User: The target is an M67 family metallopeptidase from Bacillaceae.

Target sequence: MQKKAKAAVAAKKPSLAKSVMIKRAVWEEMIYHCKHEFPLEACGILSGYDRRCDVLWPMRNMKRSKDSFEVSQAETDRTFRFIKEKQQRLTGIYHSHPTTDPYPSLHDIENHHYPEAAYFIISLARLKPKIKCYRIEGKRVVSIKIIVI

Starting minibinder sequence: MFEALLEVRENKDRLSAMSDDERDRYLKKKFKKYSKKEIIEMIEELLEEMGRDGGYREMLKRMSKRELIIVVTQLTDMYFPGDVEIYVKR

Folding the sequences together gives this model.
Amino acid sequence: MQKKAKAAVAAKKPSLAKSVMIKRAVWEEMIYHCKHEFPLEACGILSGYDRRCDVLWPMRNMKRSKDSFEVSQAETDRTFRFIKEKQQRLTGIYHSHPTTDPYPSLHDIENHHYPEAAYFIISLARLKPKIKCYRIEGKRVVSIKIIVI
Amino acid sequence: MFEALLEVRENKDRLSAMSDDERDRYLKKKFKKYSKKEIIEMIEELLEEMGRDGGYREMLKRMSKRELIIVVTQLTDMYFPGDVEIYVKR
């Protein structure tokens, strides 16, 4: 039997207890950064081990925009060097939606290049922040559980 | 202009207790009489009071009125948080 056919059947439940852990202080710092940049879209990355986010790396959004972001390659490269020096890995990516719900836009999906990272979206459209997390593989978006520790 | 902002600030607890839909309807009604331009001016004033750089106008002009109401109300909450005493002159 073709391995391709078996893989297709096995993919029928991609949401097998997928979760991400994030330290309380990192969670609060992430929300603070998104509020601080409001009404501009904020973005950044998270590092740690496996499915855990231990360190927040806020990044400068070079676009003054509510619905898109761009970070310089130099800042990105520097941040990955710091993560490696801490003997950590990229475990998450985040950005804010200042005026929309926390679901990735088509633009977000098309520009996502880190399928193993937890993808946090922080919506500030309501009085209380609404935060969702996803894994994005190609065009597939899978909701994952956030565990604040 | 200031009247709607003062009302949002003075009613923060009530707004927090509303459902999202109820709050959206309430705010839409409170800002109905203002043009997009006037709401943009309110937003720019708040950002200036918060010490922010200029340069927001082009982004704000591309927003819908609904989005501008979200922005101005969120900025009002951030600048005057719930625990801050509000002084109102008569």
């Amino acid at each position: 039997m073709q391995k391709k056919a078996k893989a297709a059947v096995a993919a029928k439940k991609p949401s097998l207890a997928k979760s991400v852990m994030i330290k309380r202080a990192v969670w609060e710092e992430m929300i603070y950064h998104c509020k601080h940049e409001f009404p501009l879209e904020a973005c950044g990355i998270l590092s740690g081990y496996d499915r855990r986010c231990d360190v927040l790396w806020p990044m400068r959004n070079m676009k003054r925009s509510k619905d898109s972001f761009e970070v310089s390659q130099a800042e990105t490269d520097r941040t990955f060097r710091f993560i490696k020096e801490k003997q950590q890995r990229l475990t998450g990516i985040y950005h804010s939606h200042p005026t929309t719900d926390p679901y990735p836009s088509l633009h977000d999906i098309e520009n996502h290049h880190y399928p193993e990272a937890a993808y946090f979206i922080i919506s500030l459209a309501r009085l209380k922040p609404k935060i969702k997390c996803y894994r994005i593989e190609g065009k597939r978006v899978v909701s994952i559980k956030i565990i604040v520790i | 202009m200031f009247e709607a902002l003062l009302e949002v600030r003075e009613n923060k607890d009530r707004l927090s207790a509303m459902s999202d839909d109820e709050r959206d309807r309430y705010l839409k009604k409170k800002f109905k009489k203002y043009s997009k331009k006037e709401i943009i001016e309110m937003i720019e004033e708040l950002l200036e009071e918060m010490g922010r750089d200029g340069g927001y106008r082009e982004m704000l002009k591309r927003m819908s009125k609904r989005e501008l109401i979200i922005v101005v109300t969120q900025l009002t909450d951030m600048y005057f948080p719930g625990d801050v005493e509000i002084y109102v002159k008569r």

Reply: All structures and binding outcomes here are computed predictions, not assay measurements.

User: Binder V71 rests against target F38 and P39, and binder L75 against F38. How does V71M with L75R change affinity?

Reply: It probably lowers it sharply, so the starting design remains the baseline. No reliable bound arrangement emerges. Extra bulk and charge may suit this nonpolar patch poorly, though neither substitution is isolated.

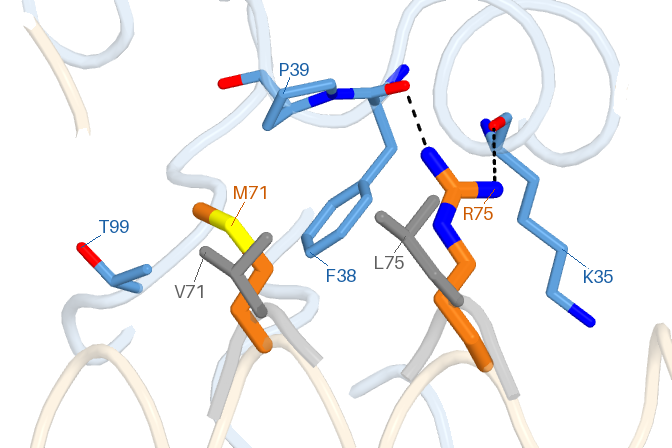
V71M and L75R near target K35, F38, P39 and T99, with old side chains gray, new ones orange and target residues blue. Each close-up shows one of several predicted models, with close polar atoms joined by dashes; the discussion ignores those that don't recur across predictions.

User: Binder E67 forms a salt bridge with target K66 and a hydrogen bond with target T99. What is expected from E67S plus L75V, which shortens the leucine touching target F38?

Reply: Probably much weaker binding. S67 still touches T99 but loses both polar links, while V75 stays against F38. Two shorter side chains may fill the interface less well.

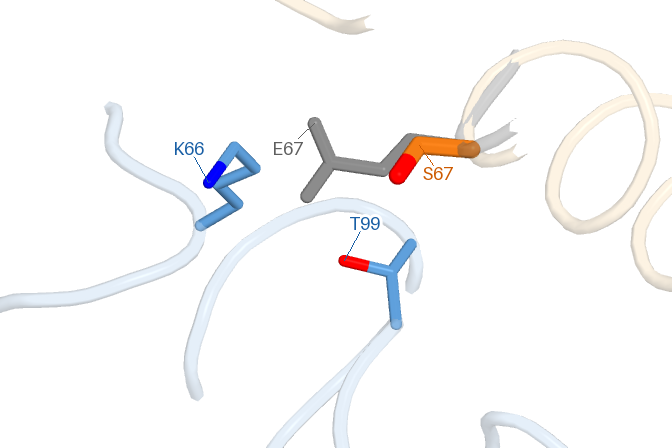
E67S beside target K66 and T99.

User: Binder Q74 touches target F38 and hydrogen-bonds to the target backbone at L124 and R126; binder E3 has no stable contact. Does E3K with Q74A raise, lower or preserve binding?

Reply: It lowers predicted binding. A74 keeps only the F38 contact, and K3 makes none. Alanine's side chain cannot hydrogen-bond, which likely explains the decline.

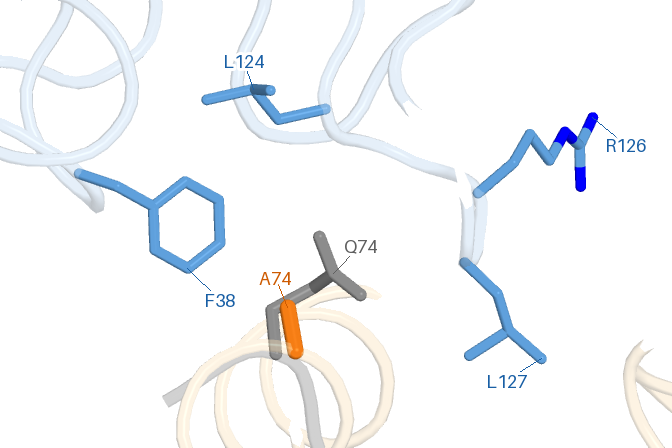
Q74A with target F38, L124, R126 and L127.

User: Binder R52, in a loop, hydrogen-bonds to the target backbone at H36 and F38, while binder Y56 lies against target P39 and L40. Is R52H with Y56F a downgrade?

Reply: Yes, a predicted downgrade. F56 keeps both contacts, but H52 only grazes H36. Histidine probably lacks the reach to replace arginine's bonds, although a cost from Y56F cannot be excluded.

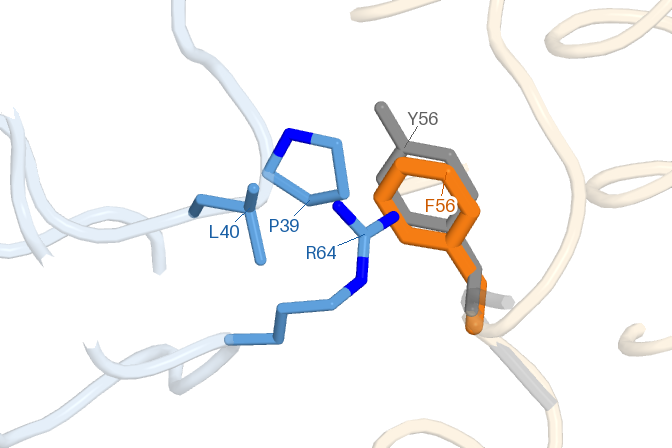
Y56F near target P39, L40 and R64.

User: Binder D20 forms a salt bridge with target R126; binder K29 has no lasting contact. Say we introduce D20N and K29R: gain, loss or no real change?

Reply: A predicted gain, and this candidate becomes the baseline. N20 hydrogen-bonds to target D101 and R126, while R29 has no partner. The binder backbone at L15 and M18 also bonds to R126, binder K12 meets target L127, and binder R66 no longer sits near the like-charged R126. A neutral amide may suit acidic D101 better, but the credit could belong to either substitution.

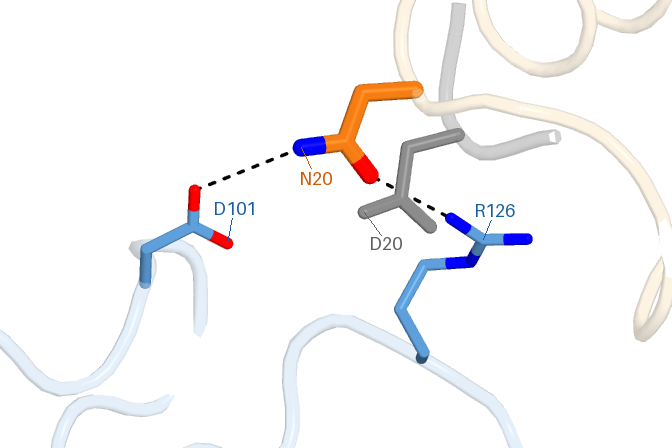
D20N with target D101 and R126, the old binder overlaid on the new pose.

User: Binder Q74 now touches target F38, R126 and L127 and bonds to the backbone of L124, R126 and L127. Binder I86 has no stable contact. Should Q74L with I86K go into affinity maturation?

Reply: No; it seems to undermine predicted binding severely. L74 touches F38 and L127 without hydrogen bonds, and K86 makes no contact. Binder L15 gains contact with L127, but the bonds from binder L15 and M18 to R126 disappear, as does that from binder N20 to target D101. Nonpolar contact apparently cannot replace glutamine's amide.

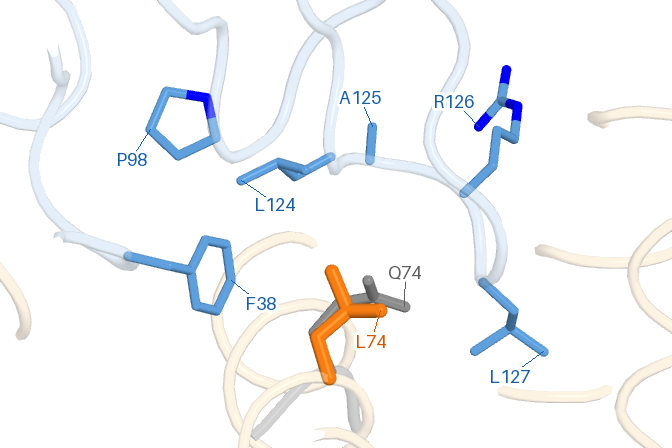
Q74L among target F38, P98 and L124 through L127.

User: How does affinity change if Q74L, removing those same backbone bonds, comes with K33G at a binder position without target contacts?

Reply: It probably falls steeply. No dependable pose is found, so new contacts are unknown. The missing amide is again a suspect, and glycine may also loosen the binder's second helix.

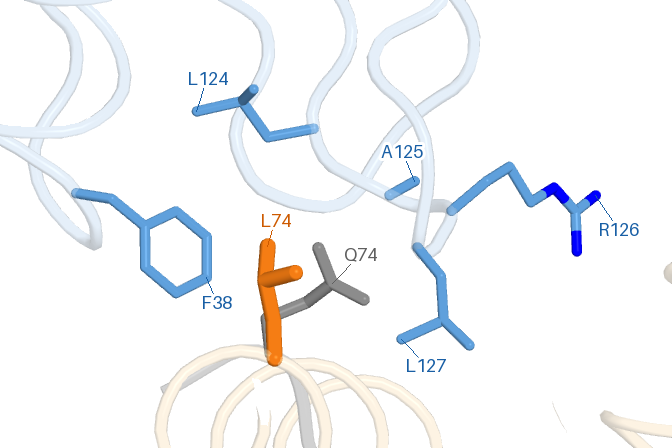
Q74L with target F38 and L124 through L127.

User: What is the expected outcome of replacing that backbone-bonding glutamine through Q74L alongside V88I, at a binder loop position with no target partner?

Reply: Probably greatly diminished binding, again without a reliable pose. Q74L fares badly with three different companions, which points to it as the shared cause.

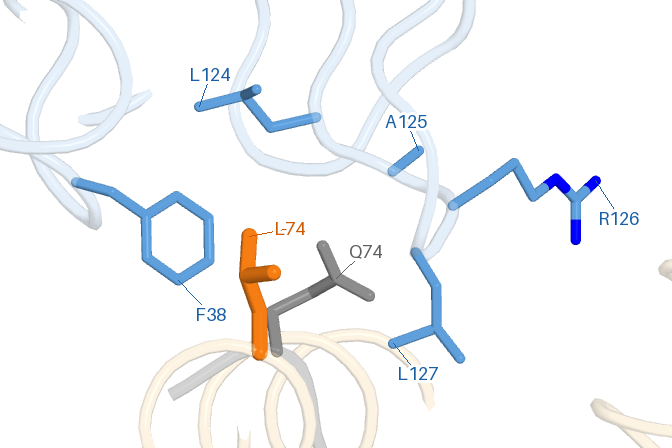
Q74L beside target F38, L124, A125, R126 and L127.

User: Binder Y56 contacts target P39 and L40, whereas binder P81 has no regular partner. Does Y56M with P81V raise, lower or preserve binding?

Reply: It raises predicted binding, and both substitutions join the baseline. M56 keeps the same partners, and V81 has none. Binder N20, R23 and D24 gain contacts with target K128, L127 and R126, respectively, while the recent contacts from binder K12, L15 and M18 vanish. Flexible methionine may fit better, or removing proline may steady the binder's fifth helix.

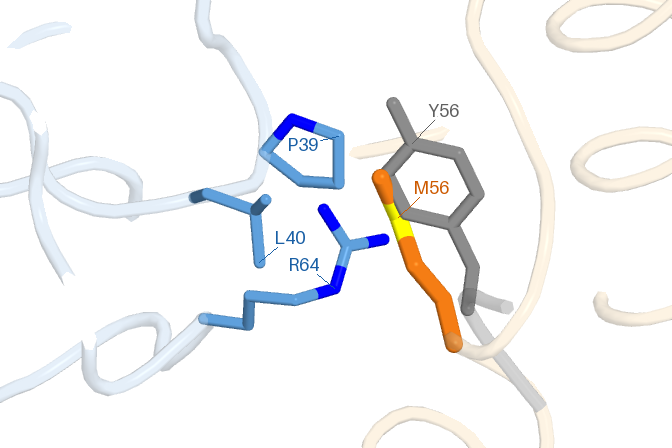
Y56M near target P39, L40 and R64.

User: Binder R52 now touches target H36 and bonds to the backbone of K35, H36 and F38; binder M56 covers target P39 and L40. Should R52F with M56Y count as a downgrade?

Reply: Yes, binding is predicted to weaken. Y56 keeps both contacts and binder M59 adds one with P39, but F52 only brushes H36 and F38. As with histidine, losing arginine's hydrogen bonds is the likely cost.

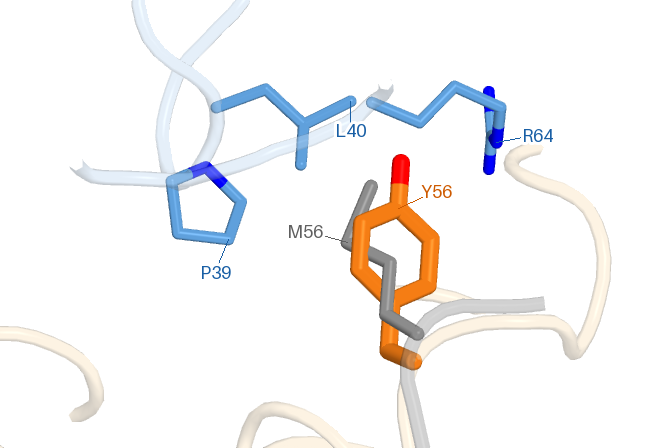
M56Y beside target P39, L40 and R64.

User: Neither E10 nor E45 of the binder consistently touches the target. Suppose we make E10D and E45V: gain, loss or no real change?

Reply: No real change is predicted, and the baseline stands. Both new residues also lack contacts, which probably explains the tolerance.

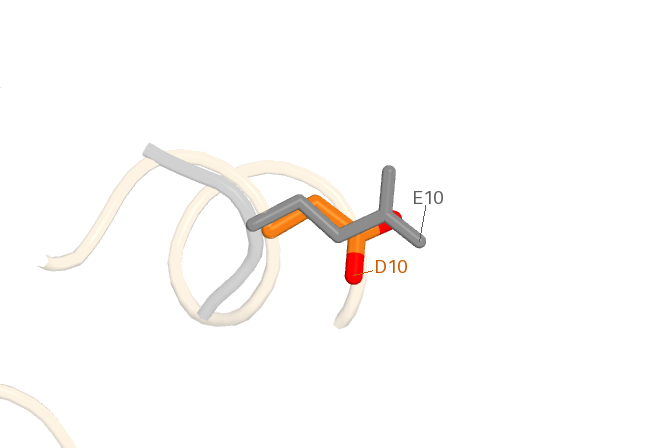
E10D, with no target residue close enough to draw.

User: Binder N20 now leans on target K128, and binder E45 has no partner. Does N20D with E45V belong in affinity maturation?

Reply: It is optional, since modelled binding seems unaffected, and is not carried forward. D20 still touches K128, and V45 touches nothing. Asparagine appears dispensable in this baseline.

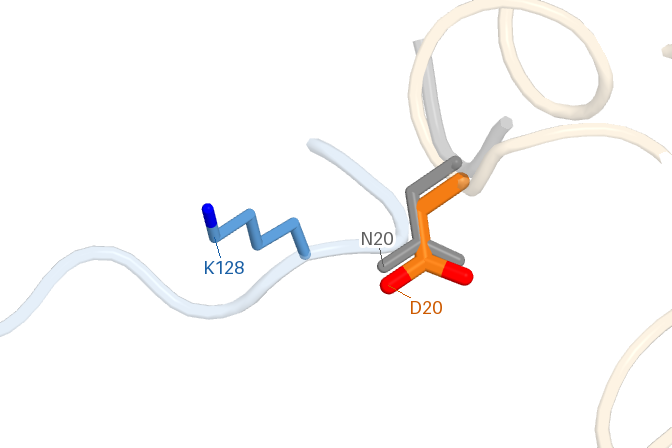
N20D next to target K128.

User: With binder N20 on target K128 and binder M56 on target P39 and L40, how does restoring the original residues through N20D and M56Y change affinity?

Reply: It probably leaves it unchanged. Both positions keep their partners, and binder M59 gains P39. Binder R52 loses its bond to target K35 and its packing against target H36. This suggests that K29R and P81V may have contributed to the earlier gains, though neither is tested alone.

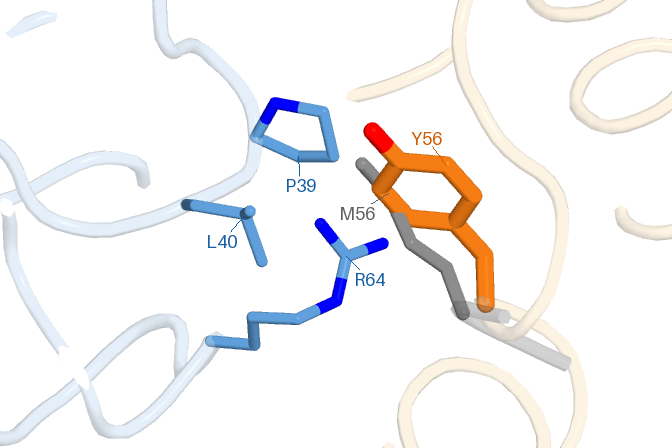
M56Y with target P39, L40 and R64.

User: Binder I86 now touches target Y32, while binder K61 has no stable contact. What should we expect from K61E with I86K?

Reply: Probably unchanged binding. Neither new residue engages the target, so the Y32 contact seems to contribute little.

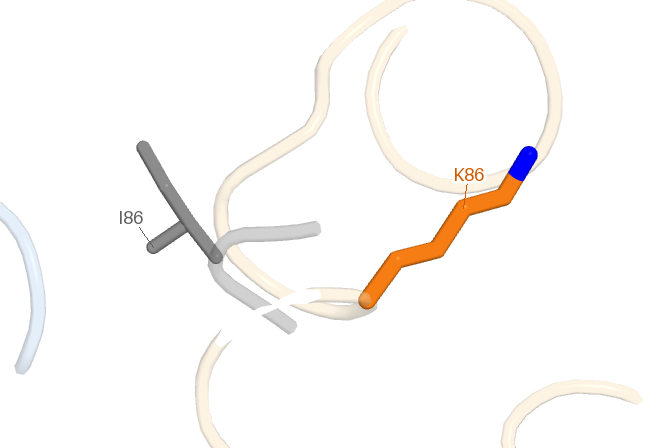
I86K, with the old binder overlaid on the new pose and no target residue near enough to show.

User: Binder L47 grazes target F38 and P39. Binder Q74 touches target F38 and L127 and bonds to the backbone of L124 and R126. Does L47V with Q74E raise, lower or preserve binding?

Reply: It lowers computed binding. E74 retains only F38, V47 loses contact, and binder M56 leaves target L40. Glutamate has glutamine's shape but, when charged, cannot donate hydrogen bonds, which likely matters here. L47V may also contribute.

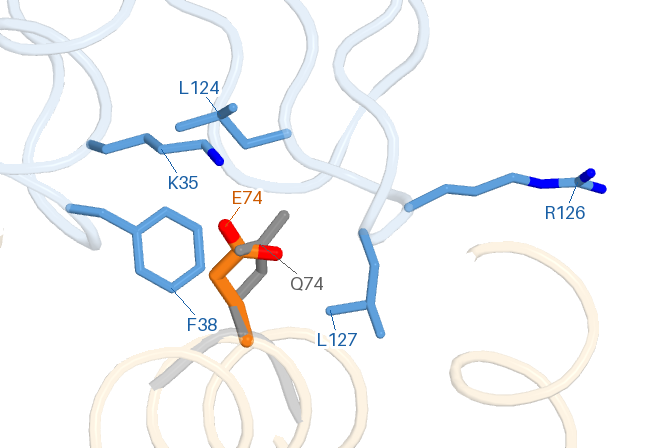
Q74E among target K35, F38, L124, R126 and L127.

User: Binder D83 has no lasting contact, and binder I86 rests on target Y32. Is D83N with I86L a step down?

Reply: No, the prediction is essentially a lateral move. N83 has no partner, L86 only skims Y32, and binder Y87 stops packing against target K35. This edge of the interface appears forgiving.

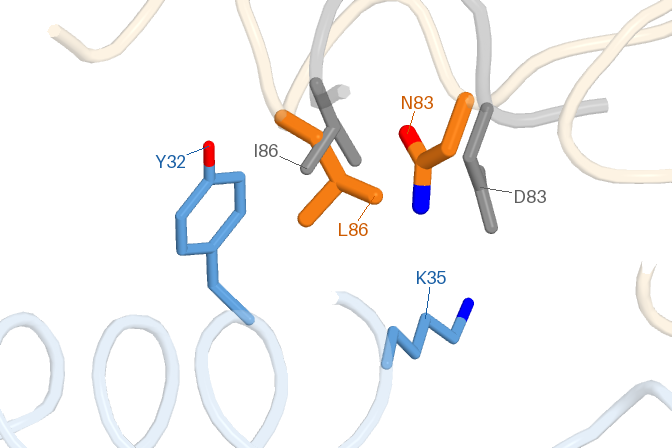
I86L and D83N near target Y32 and K35.

User: Binder L47 brushes target F38 and P39, and binder E67 has its salt bridge to target K66 and hydrogen bond to target T99. Say we make L47I and E67Q: gain, loss or neither?

Reply: No real change is expected. I47 makes no contact, and Q67 touches T99 without either polar link. Those links therefore seem dispensable, and the earlier loss with E67S may reflect serine's small size or the accompanying L75V.

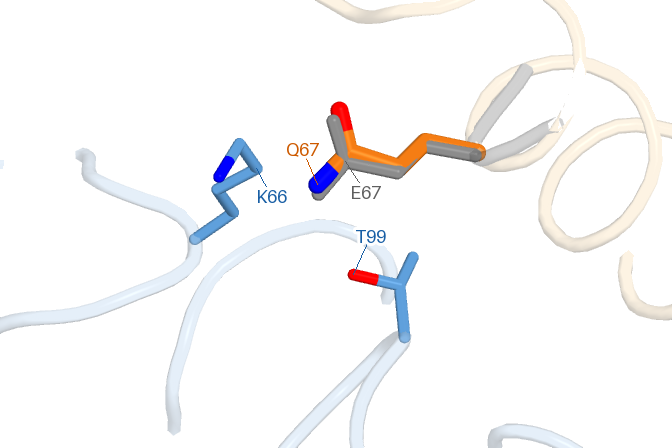
E67Q beside target K66 and T99.

User: Binder A4 has no target partner, and binder N20 touches target K128. Should A4P with N20D enter affinity maturation?

Reply: It is optional; predicted binding holds level, and the baseline stays. D20 keeps K128, and P4 makes no contact. Proline may be tolerated because it sits so near the start of the first helix.

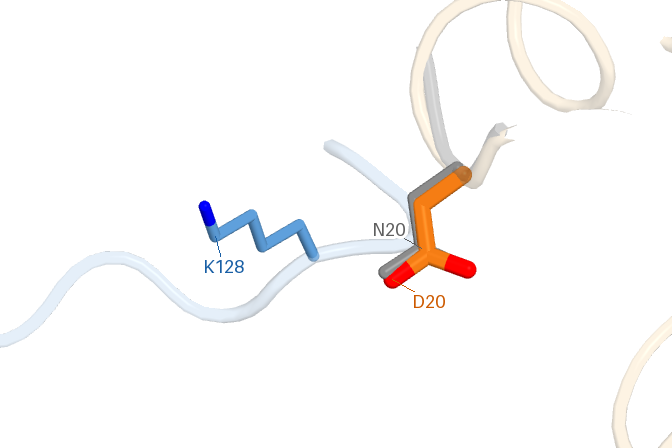
N20D with target K128.

User: Binder M56 lies against target P39 and L40, and binder I70 against target T99 and A125. How does M56H with I70Y change affinity?

Reply: It probably lowers it greatly. Both positions keep their partners and binder M59 gains P39, so the contacts offer little explanation. Binder K28 does come close to the like-charged target R126. Tyrosine may be too bulky at 70, or histidine too polar at 56.

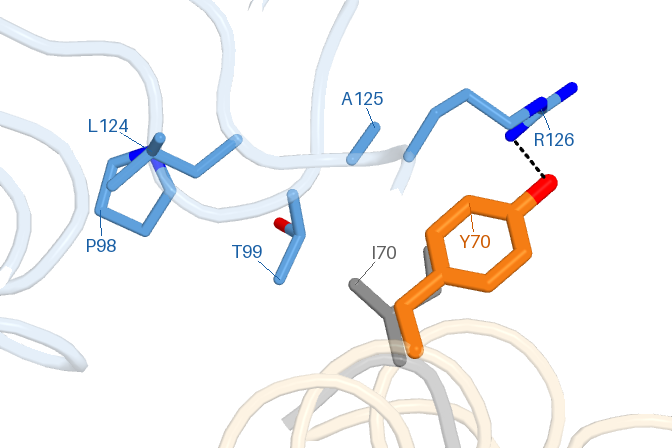
I70Y among target P98, T99, L124, A125 and R126.

User: Which design comes out best overall?

Reply: The one carrying D20N, K29R, Y56M and P81V, which is predicted to bind far better than the start and has a confidently modelled interface.

Final sequence: MFEALLEVRENKDRLSAMSNDERDRYLKRKFKKYSKKEIIEMIEELLEEMGRDGGMREMLKRMSKRELIIVVTQLTDMYFVGDVEIYVKR

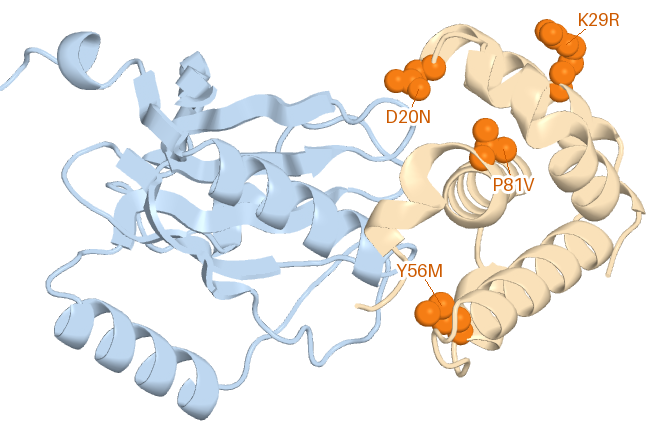
The whole final complex, with the target pale blue, the binder pale orange and side chains that differ from the start as orange spheres.

User: What does this target want from a binder?

Reply: The predictions favor side chains that hydrogen-bond to the target's backbone: glutamine at binder position 74 for target L124 and R126, and arginine at binder position 52 for target K35, H36 and F38. Every candidate replacing either fares worse.

Around these, they favor keeping the binder's nonpolar I70, V71 and L75, which together cover target T99, A125, F38 and P39, although the evidence comes from paired substitutions. Binder position 56 accepts methionine or tyrosine against target P39 and L40, position 67 glutamate or glutamine, and position 20 asparagine or aspartate. Binder R29 and V81 are worth retaining despite lacking direct contacts, while position 86 is permissive.

The predictions argue against alanine, glutamate and especially leucine at binder position 74, and against histidine or phenylalanine at 52. They also strongly disfavor V71M with L75R, E67S with L75V, and M56H with I70Y.